# Nanobody variants against the toxin RelE

The target is the addiction module toxin RelE from the Patescibacteria group.

Target sequence: MEIEYHRNFKKTFRKRDKKIQSRFFERLSVFMENQFHYSLNNHALTGKFKGVRSFDITGDVRVHYEQVGDVIVLINIGTHSELY

Starting nanobody, numbered sequentially along the chain: EVQVVESGGGLVQPGGSLRLSCAASGFSLSDKYVFMGWYRQAPGNQHERVAIINYRDYTKYPDSVKGRFTISRDNAKNTGYLQMNSLKSEDTAVYYCAALDLSSLRGLYWGQGTQVTVSS

The two are predicted to dock like this:
């Protein structure tokens, strides 16, 4: 499993406060240990987000990603209203 | 500035063993949110991750090597290891050490690779 950070992810990530950024690293560590760990609420999206998956950072903050083979591409981070 | 360098590859007979080393510099393998892994690539294939370890000694292996390969690290030497036992011809590949510092927002830092050839 390789992690790539899309330019858009880096852009939206920089907008998050330190608390959310720190939480993201904690959640990404869980993801690296077990991609489908139940606490991540990792699930596929549908409709215009077909091919995108989501996992939780906080109750409201999510990360969107795509998986291409063994490569995980982080696309975006934000609140539910910012992402959808 | 971040660098990993592999060593220990070579030619070995089926059933044999090798130990690969991965010397890290520019970061510590014990830093929070750091993962170190071993990857392999045979000609015409994509990279396959064969082991991963993090700063708290969490480890994971795919079924193809589980029970035969063991990843470890020595924090004092800032060096990771891959002990490969019961080697098979299908283990023949270039083996890469790779490091991932999640907090850096960069991809994997790859070593140059070391050839492992399992042949009778």
């Amino acid at each position: 499993m390789e992690i790539e950070y899309h330019r858009n992810f880096k852009k939206t990530f920089r907008k998050r406060d330190k608390k959310i950024q720190s939480r993201f690293f904690e959640r990404l560590s869980v993801f690296m240990e077990n991609q489908f760990h139940y606490s991540l609420n990792n699930h596929a999206l549908t409709g215009k987000f077909k091919g995108v998956r989501s996992f939780d950072i906080t109750g409201d903050v999510r990360v969107h990603y795509e998986q291409v083979g063994d490569v995980i591409v982080l696309i975006n981070i934000g609140t539910h209203s910012e992402l959808y | 500035e971040v660098q990993v360098v592999e060593s220990g590859g070579g030619l070995v007979q089926p059933g044999g063993s090798l130990r690969l080393s991965c010397a890290a510099s520019g970061f510590s393998l014990s830093d929070k949110y750091v993962f170190m892994g071993w990857y392999r690539q045979a000609p015409g294939n994509q990279h396959e991750r064969v082991a991963i370890i993090n700063y708290r000694d969490y480890t994971k292996y795919p079924d193809s090597v589980k029970g035969r390969f063991t990843i470890s690290r020595d924090n004092a030497k800032n060096t990771g290891y891959l002990q490969m036992n019961s080697l098979k011809s299908e283990d023949t590949a270039v083996y890469y050490c790779a490091a991932l510092d999640l907090s850096s927002l960069r991809g994997l830092y790859w070593g140059q690779g070391t050839q492992v050839t399992v042949s009778s």

Nothing here is measured in a laboratory: all structures and all effects are computed predictions.

## Round 1: Y to N at position 33, L to F at position 100

The starting nanobody serves as the first template. Mutating Y to N at position 33 in CDR1 and L to F at position 100 in CDR3 is predicted to be severely damaging. In the template, Y33 lies against target helix residues F25 and E26, and L100 against target I3 and M32. The variant cannot be placed reliably on RelE, and the effects of the two mutations cannot be separated. Neither is kept.

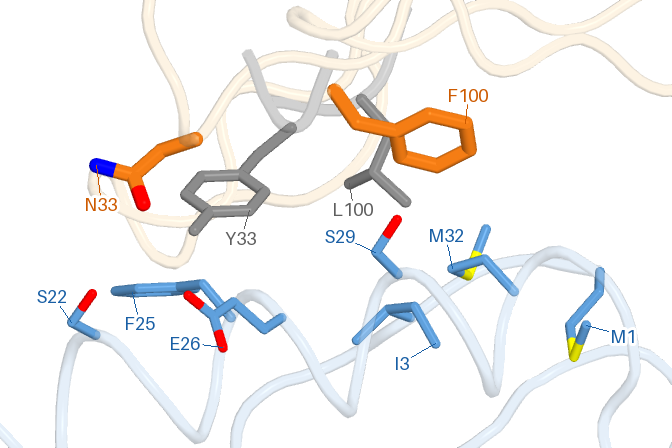
Y to N at position 33 and L to F at position 100, with old side chains gray, new ones orange, and target M1, I3, S22, F25, E26, S29 and M32 blue. The close-ups each come from a single predicted structure, whose polar contacts are dashed; the text goes by what most predictions agree on, which may be fewer bonds.

## Round 2: Y to W at position 58, L to I at position 108

Together, Y to W at position 58 in CDR2 and L to I at position 108 in CDR3 are predicted to be strongly advantageous. W58 gives up the tyrosine's hydrogen bond to the backbone of target E33 but still rests on that residue, possibly benefiting from its broader ring. I108 meets target E2 as the leucine does, and binder L105 gains a backbone hydrogen bond to target K10. This round does not isolate either mutation, and both enter the template.

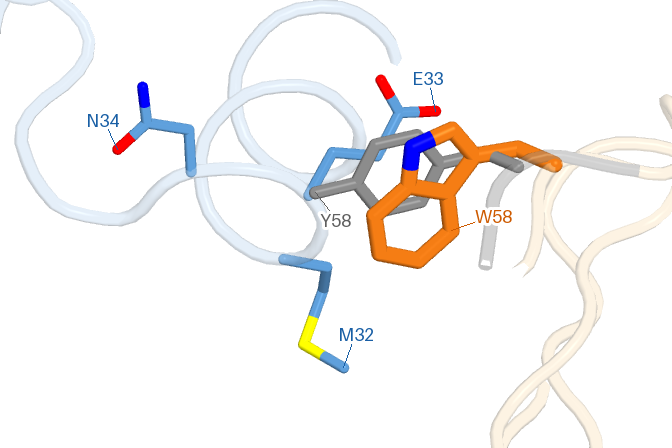
Y to W at position 58, beside target M32, E33 and N34.

## Round 3: W to Y at position 58, S to A at position 103

Reverting W to Y at position 58 while mutating S to A at position 103 in CDR3 is predicted to be highly damaging. Y58 recovers its hydrogen bond to the target E33 backbone, and A103 keeps the serine's contact with target F25, but binder L105 loses its bond to target K10. Restoring a hydrogen bond evidently does not guarantee a better design. The template is unchanged.

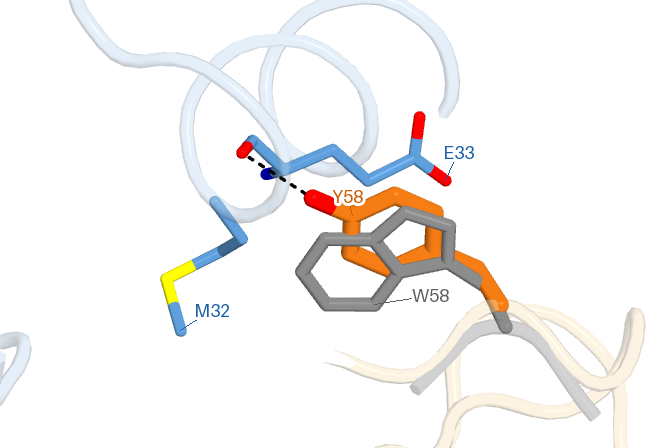
W to Y at position 58, with target M32 and E33.

## Round 4: Y to F at position 33

The mutation of Y to F at position 33 is predicted to be tolerated, with no appreciable change. Both rings lie against target F25 and E26, which suggests that the tyrosine hydroxyl contributes little. With no gain, the template retains Y33.

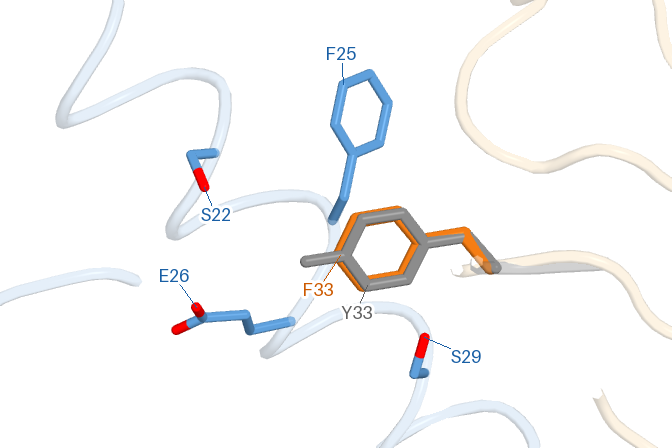
Y to F at position 33, near target S22, F25, E26 and S29.

## Round 5: S to A at position 104

In CDR3, S to A at position 104 is predicted to be damaging. Neither residue makes lasting contact with RelE, yet the neighboring binder L105 loses its backbone hydrogen bond to target K10. The serine may help the loop hold its shape, so it could matter without facing the target. S104 stays.

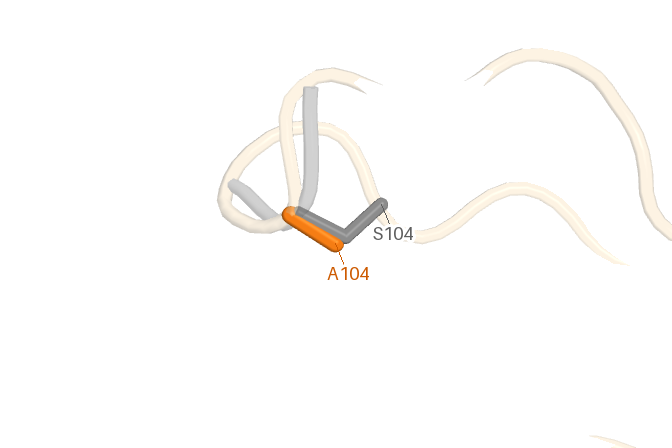
S to A at position 104, with no target residue close enough to show.

## Round 6: N to H at position 54, L to F at position 100

Pairing N to H at position 54 in CDR2 with L to F at position 100 is predicted to be severely damaging. In the template, N54 hydrogen-bonds to target E33 and L100 sits against target I3 and M32. Both replacements are bulkier and could crowd these sites, but the modelled complex is too uncertain to show which is responsible. The pair is dropped.

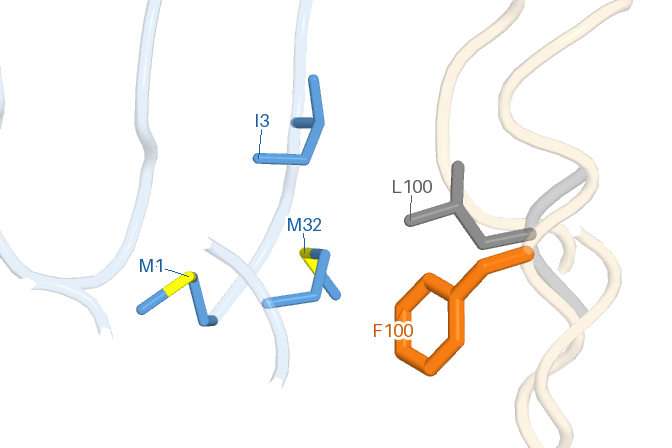
L to F at position 100, with target M1, I3 and M32.

## Round 7: Y to I at position 33

Changing Y to I at position 33 is predicted to be highly damaging. The tyrosine covers target F25 and E26, whereas the isoleucine variant yields no dependable binding arrangement. Since phenylalanine is tolerated, this stretch of helix seems to call for a flat aromatic ring, which a branched hydrophobic side chain cannot supply. Y33 remains.

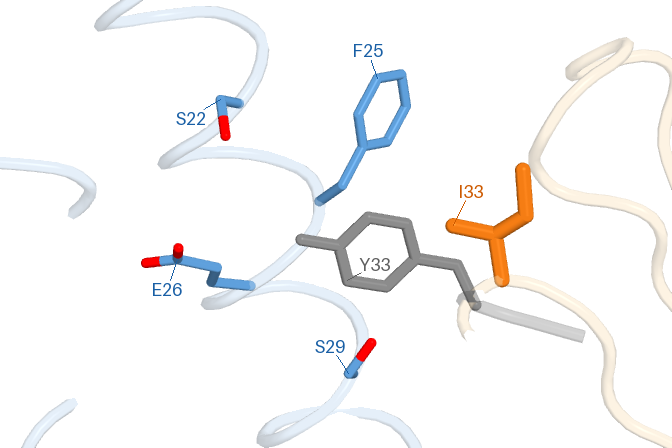
Y to I at position 33, with the variant overlaid on the template's pose beside target S22, F25, E26 and S29.

## Round 8: G to L at position 107, I to H at position 108

Two adjacent CDR3 mutations, G to L at position 107 and I to H at position 108, are predicted to be strongly damaging. G107 grazes target I3 and Y5, while L107 has no persistent partner; H108 still meets target E2. Binder Y33 gains contact with target S29, but binder L100 leaves target I3 and M32, and binder L105 loses its bond to target K10. The pattern suggests a displaced loop, without singling out either mutation. Both are discarded.

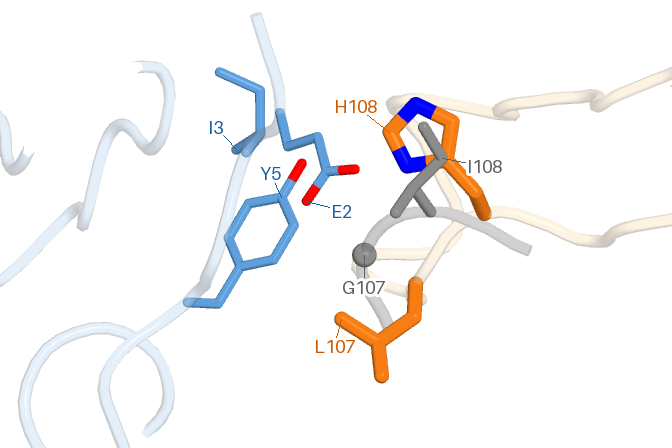
G to L at position 107 and I to H at position 108, near target E2, I3 and Y5.

## Round 9: G to Y at position 107

On its own, G to Y at position 107 is predicted to be severely damaging. The new ring presses against target I3, which the glycine only brushes. Meanwhile, binder L100 loses target I3 and M32, and binder F35 loses target S29. The tyrosine may compete with L100 for the same hydrophobic patch, adding a contact at the expense of more useful ones. The template keeps G107.

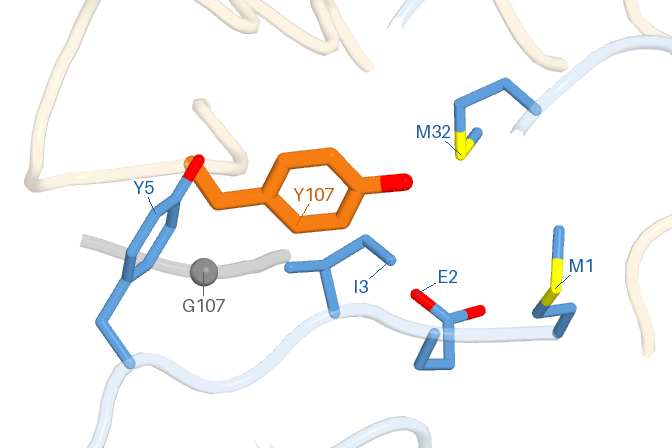
G to Y at position 107, among target M1, E2, I3, Y5 and M32.

## Round 10: S to A at position 103

S to A at position 103 is predicted to be tolerated, leaving the design about level with the template. Alanine touches target F25 just as serine does, so the hydroxyl appears dispensable. This points to the reversion at position 58 as the likely source of the damage in round 3. The alanine is not adopted.

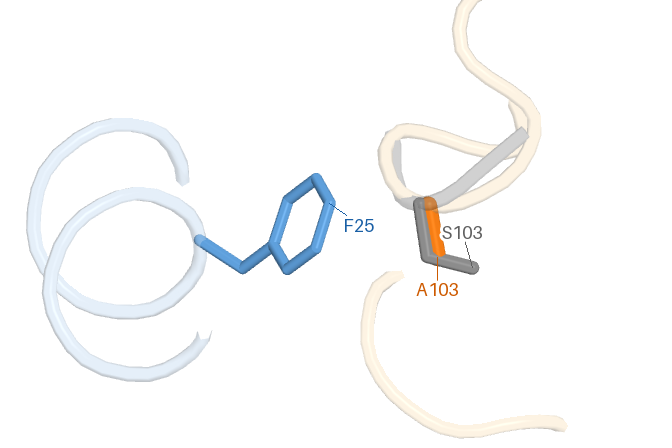
S to A at position 103, next to target F25.

## Round 11: N to H at position 54

As a single mutation, N to H at position 54 is predicted to be highly damaging. The asparagine amide hydrogen-bonds to target E33, and with histidine the nanobody has no trustworthy placement. Histidine can also donate a hydrogen bond, but its ring may not suit the space or geometry. This mutation alone could account for round 6, leaving the effect of phenylalanine at position 100 unresolved. N54 is retained.

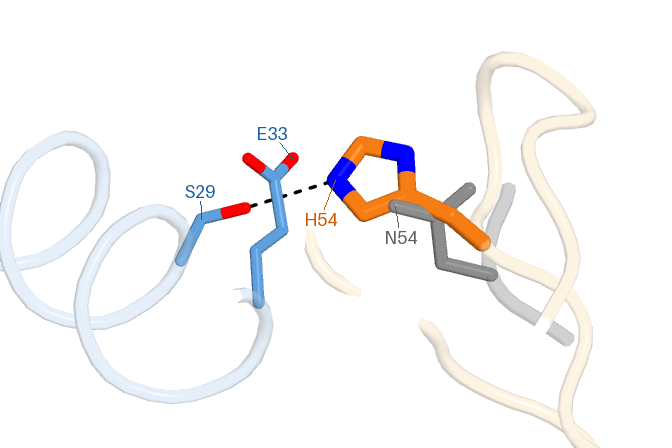
N to H at position 54, with target S29 and E33.

## Round 12: R to Y at position 56

In CDR2, R to Y at position 56 is predicted to be damaging. The arginine forms a salt bridge with target E33, whereas the uncharged tyrosine finds no stable contact. Binder L105 also loses its bond to target K10. A positive charge beside this glutamate appears useful, and R56 stays in the template.

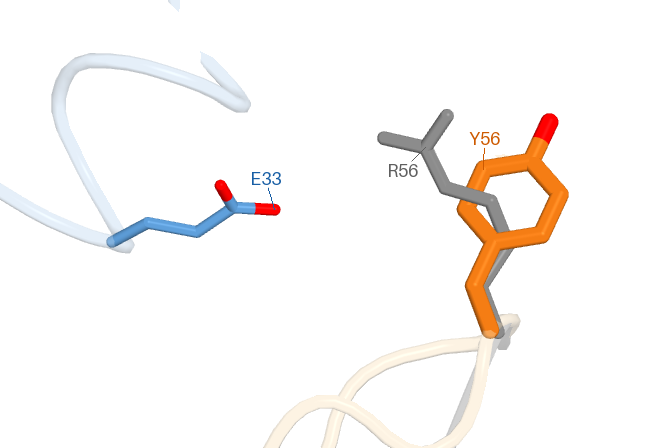
R to Y at position 56, near target E33.

## Round 13: S to T at position 103

Mutating S to T at position 103 is predicted to be advantageous. T103 maintains the contact with target F25, and binder Y33 now also reaches target S29. Because alanine makes little difference here, the gain plausibly comes from threonine's extra methyl group, which could fill space by the target ring or steady the loop. T103 joins the template.

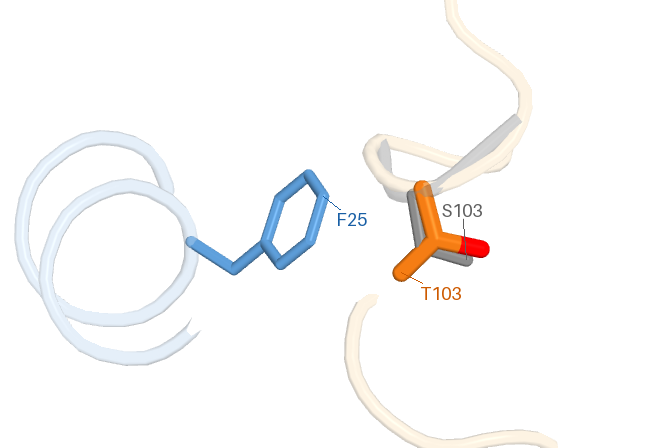
S to T at position 103, beside target F25.

## Round 14: I to P at position 108

The mutation of I to P at position 108 is predicted to be advantageous. Isoleucine rests on target E2, while proline only skims target I3 and E4, so these contacts do not explain the gain. One possibility is that proline's restricted backbone favors a CDR3 shape that suits the target's first strand. P108 is carried forward.

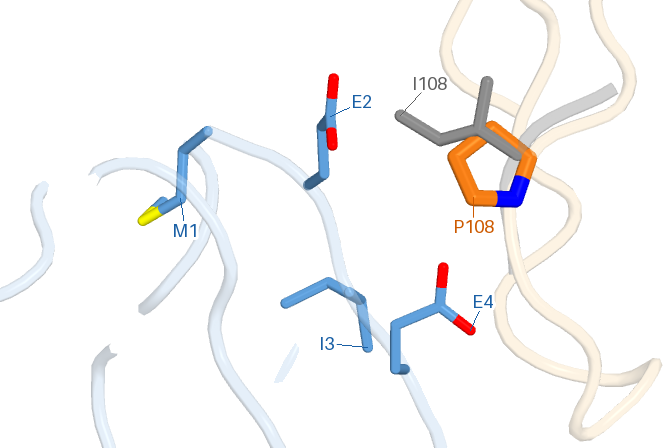
I to P at position 108, along target M1, E2, I3 and E4.

## Round 15: Y to F at position 33, D to L at position 101

Combining Y to F at position 33 with D to L at position 101 in CDR3 is predicted to be tolerated, with no net change. F33 keeps target F25 and E26 but lets go of S29, and neither residue at position 101 consistently touches RelE. Binder H47 loses a hydrogen bond to target E2, binder L100 its contact with target I3, and binder L102 its backbone bond to target Y5. The contacts do not explain why these losses cost so little. The template stands.

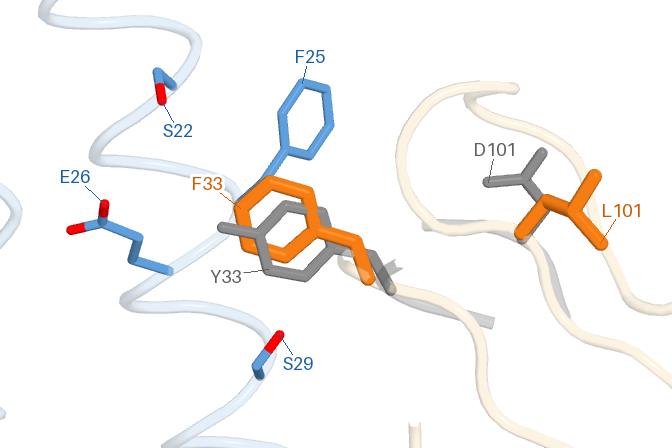
Y to F at position 33 and D to L at position 101, with target S22, F25, E26 and S29.

## Round 16: W to Y at position 58

Taken alone, W to Y at position 58 is predicted to be strongly damaging. Tyrosine again lies on target E33 and bonds to its backbone, but the hydrogen bonds from binder H47 to target E2 and from binder L105 to target K10 disappear. This isolates the value of tryptophan, whose larger ring may seat the nanobody in a way that supports distant contacts. W58 is kept.

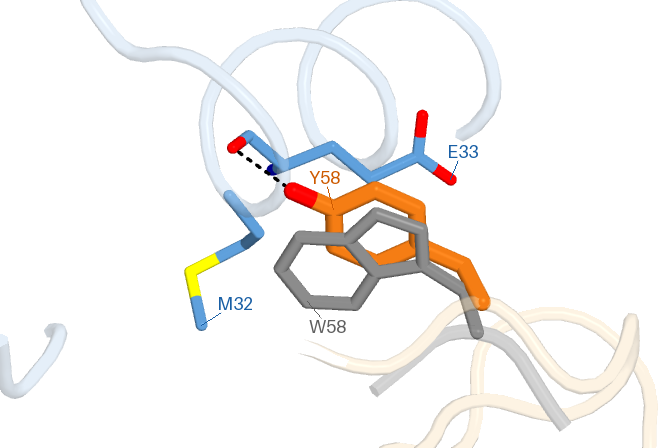
W to Y at position 58, beside target M32 and E33.

## Round 17: Y to R at position 33

Y to R at position 33 is predicted to be severely damaging. The tyrosine spans target F25, E26 and S29, and no reliable complex emerges with arginine. Although arginine could in principle pair with target E26, a flexible charged chain seems a poor substitute for the ring. The mutation is dropped.

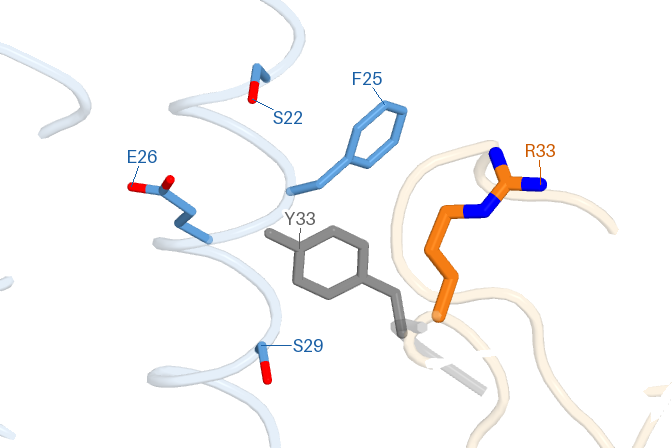
Y to R at position 33, with the variant superimposed on the template's pose near target S22, F25, E26 and S29.

## Round 18: G to R at position 107

Changing G to R at position 107 is predicted to be damaging. Glycine lightly touches target I3, E4 and Y5, whereas arginine holds no lasting contact. Binder H47 and L105 lose their hydrogen bonds to target E2 and K10, respectively. Together with rounds 8 and 9, this suggests that the loop needs glycine's small size or backbone freedom. G107 remains.

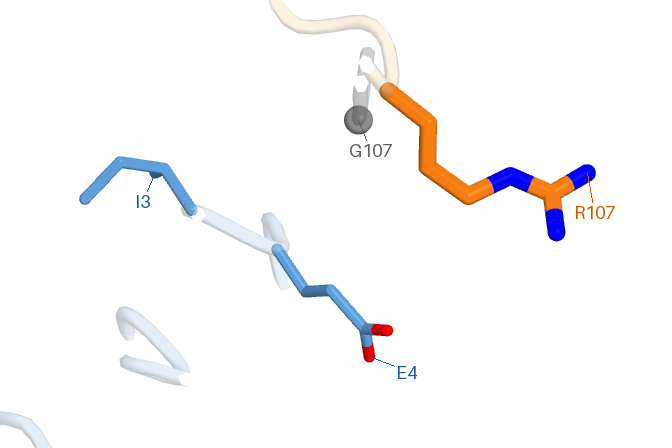
G to R at position 107, with target I3 and E4.

## Combined mutations at positions 58, 103 and 108

The best design is the template from round 14. Relative to the start, it carries Y to W at position 58, S to T at position 103 and L to P at position 108. The combination is predicted to be strongly advantageous, and its interface is modelled with confidence.

Final sequence: EVQVVESGGGLVQPGGSLRLSCAASGFSLSDKYVFMGWYRQAPGNQHERVAIINYRDWTKYPDSVKGRFTISRDNAKNTGYLQMNSLKSEDTAVYYCAALDLTSLRGPYWGQGTQVTVSS

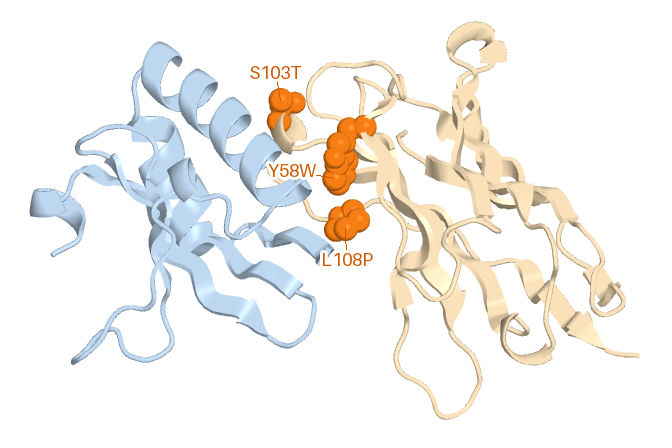
The final complex, with RelE pale blue, the nanobody pale orange and the side chains that differ from the start as orange spheres.

## What the predictions favor against RelE

Around target E33, the predictions favor three binder side chains: a compact hydrogen-bonding amide at N54, a positive charge at R56 and a broad ring at W58. Near target F25, they favor tyrosine or phenylalanine at binder position 33, and threonine over serine or alanine at position 103.

The modelled hydrophobic core rests on the CDR3 leucines. L100 meets target I3 and M32, L102 meets target L28, S29 and M32, and L105 meets target Y5, F13 and F25. The latter two leucines also form backbone hydrogen bonds to target Y5 and K10, respectively. Binder F35 adds contact with target S29 and M32, and framework H47 and W110 engage target E2. None of these binder positions is mutated alone, so their roles are inferred from contacts.

The predictions also favor binder S104, G107 and P108, probably for the shape they give CDR3. They argue against a nonaromatic residue at position 33, histidine at 54, tyrosine at 56 or 58, alanine at 104 and a bulky side chain at 107, even one that adds a contact of its own.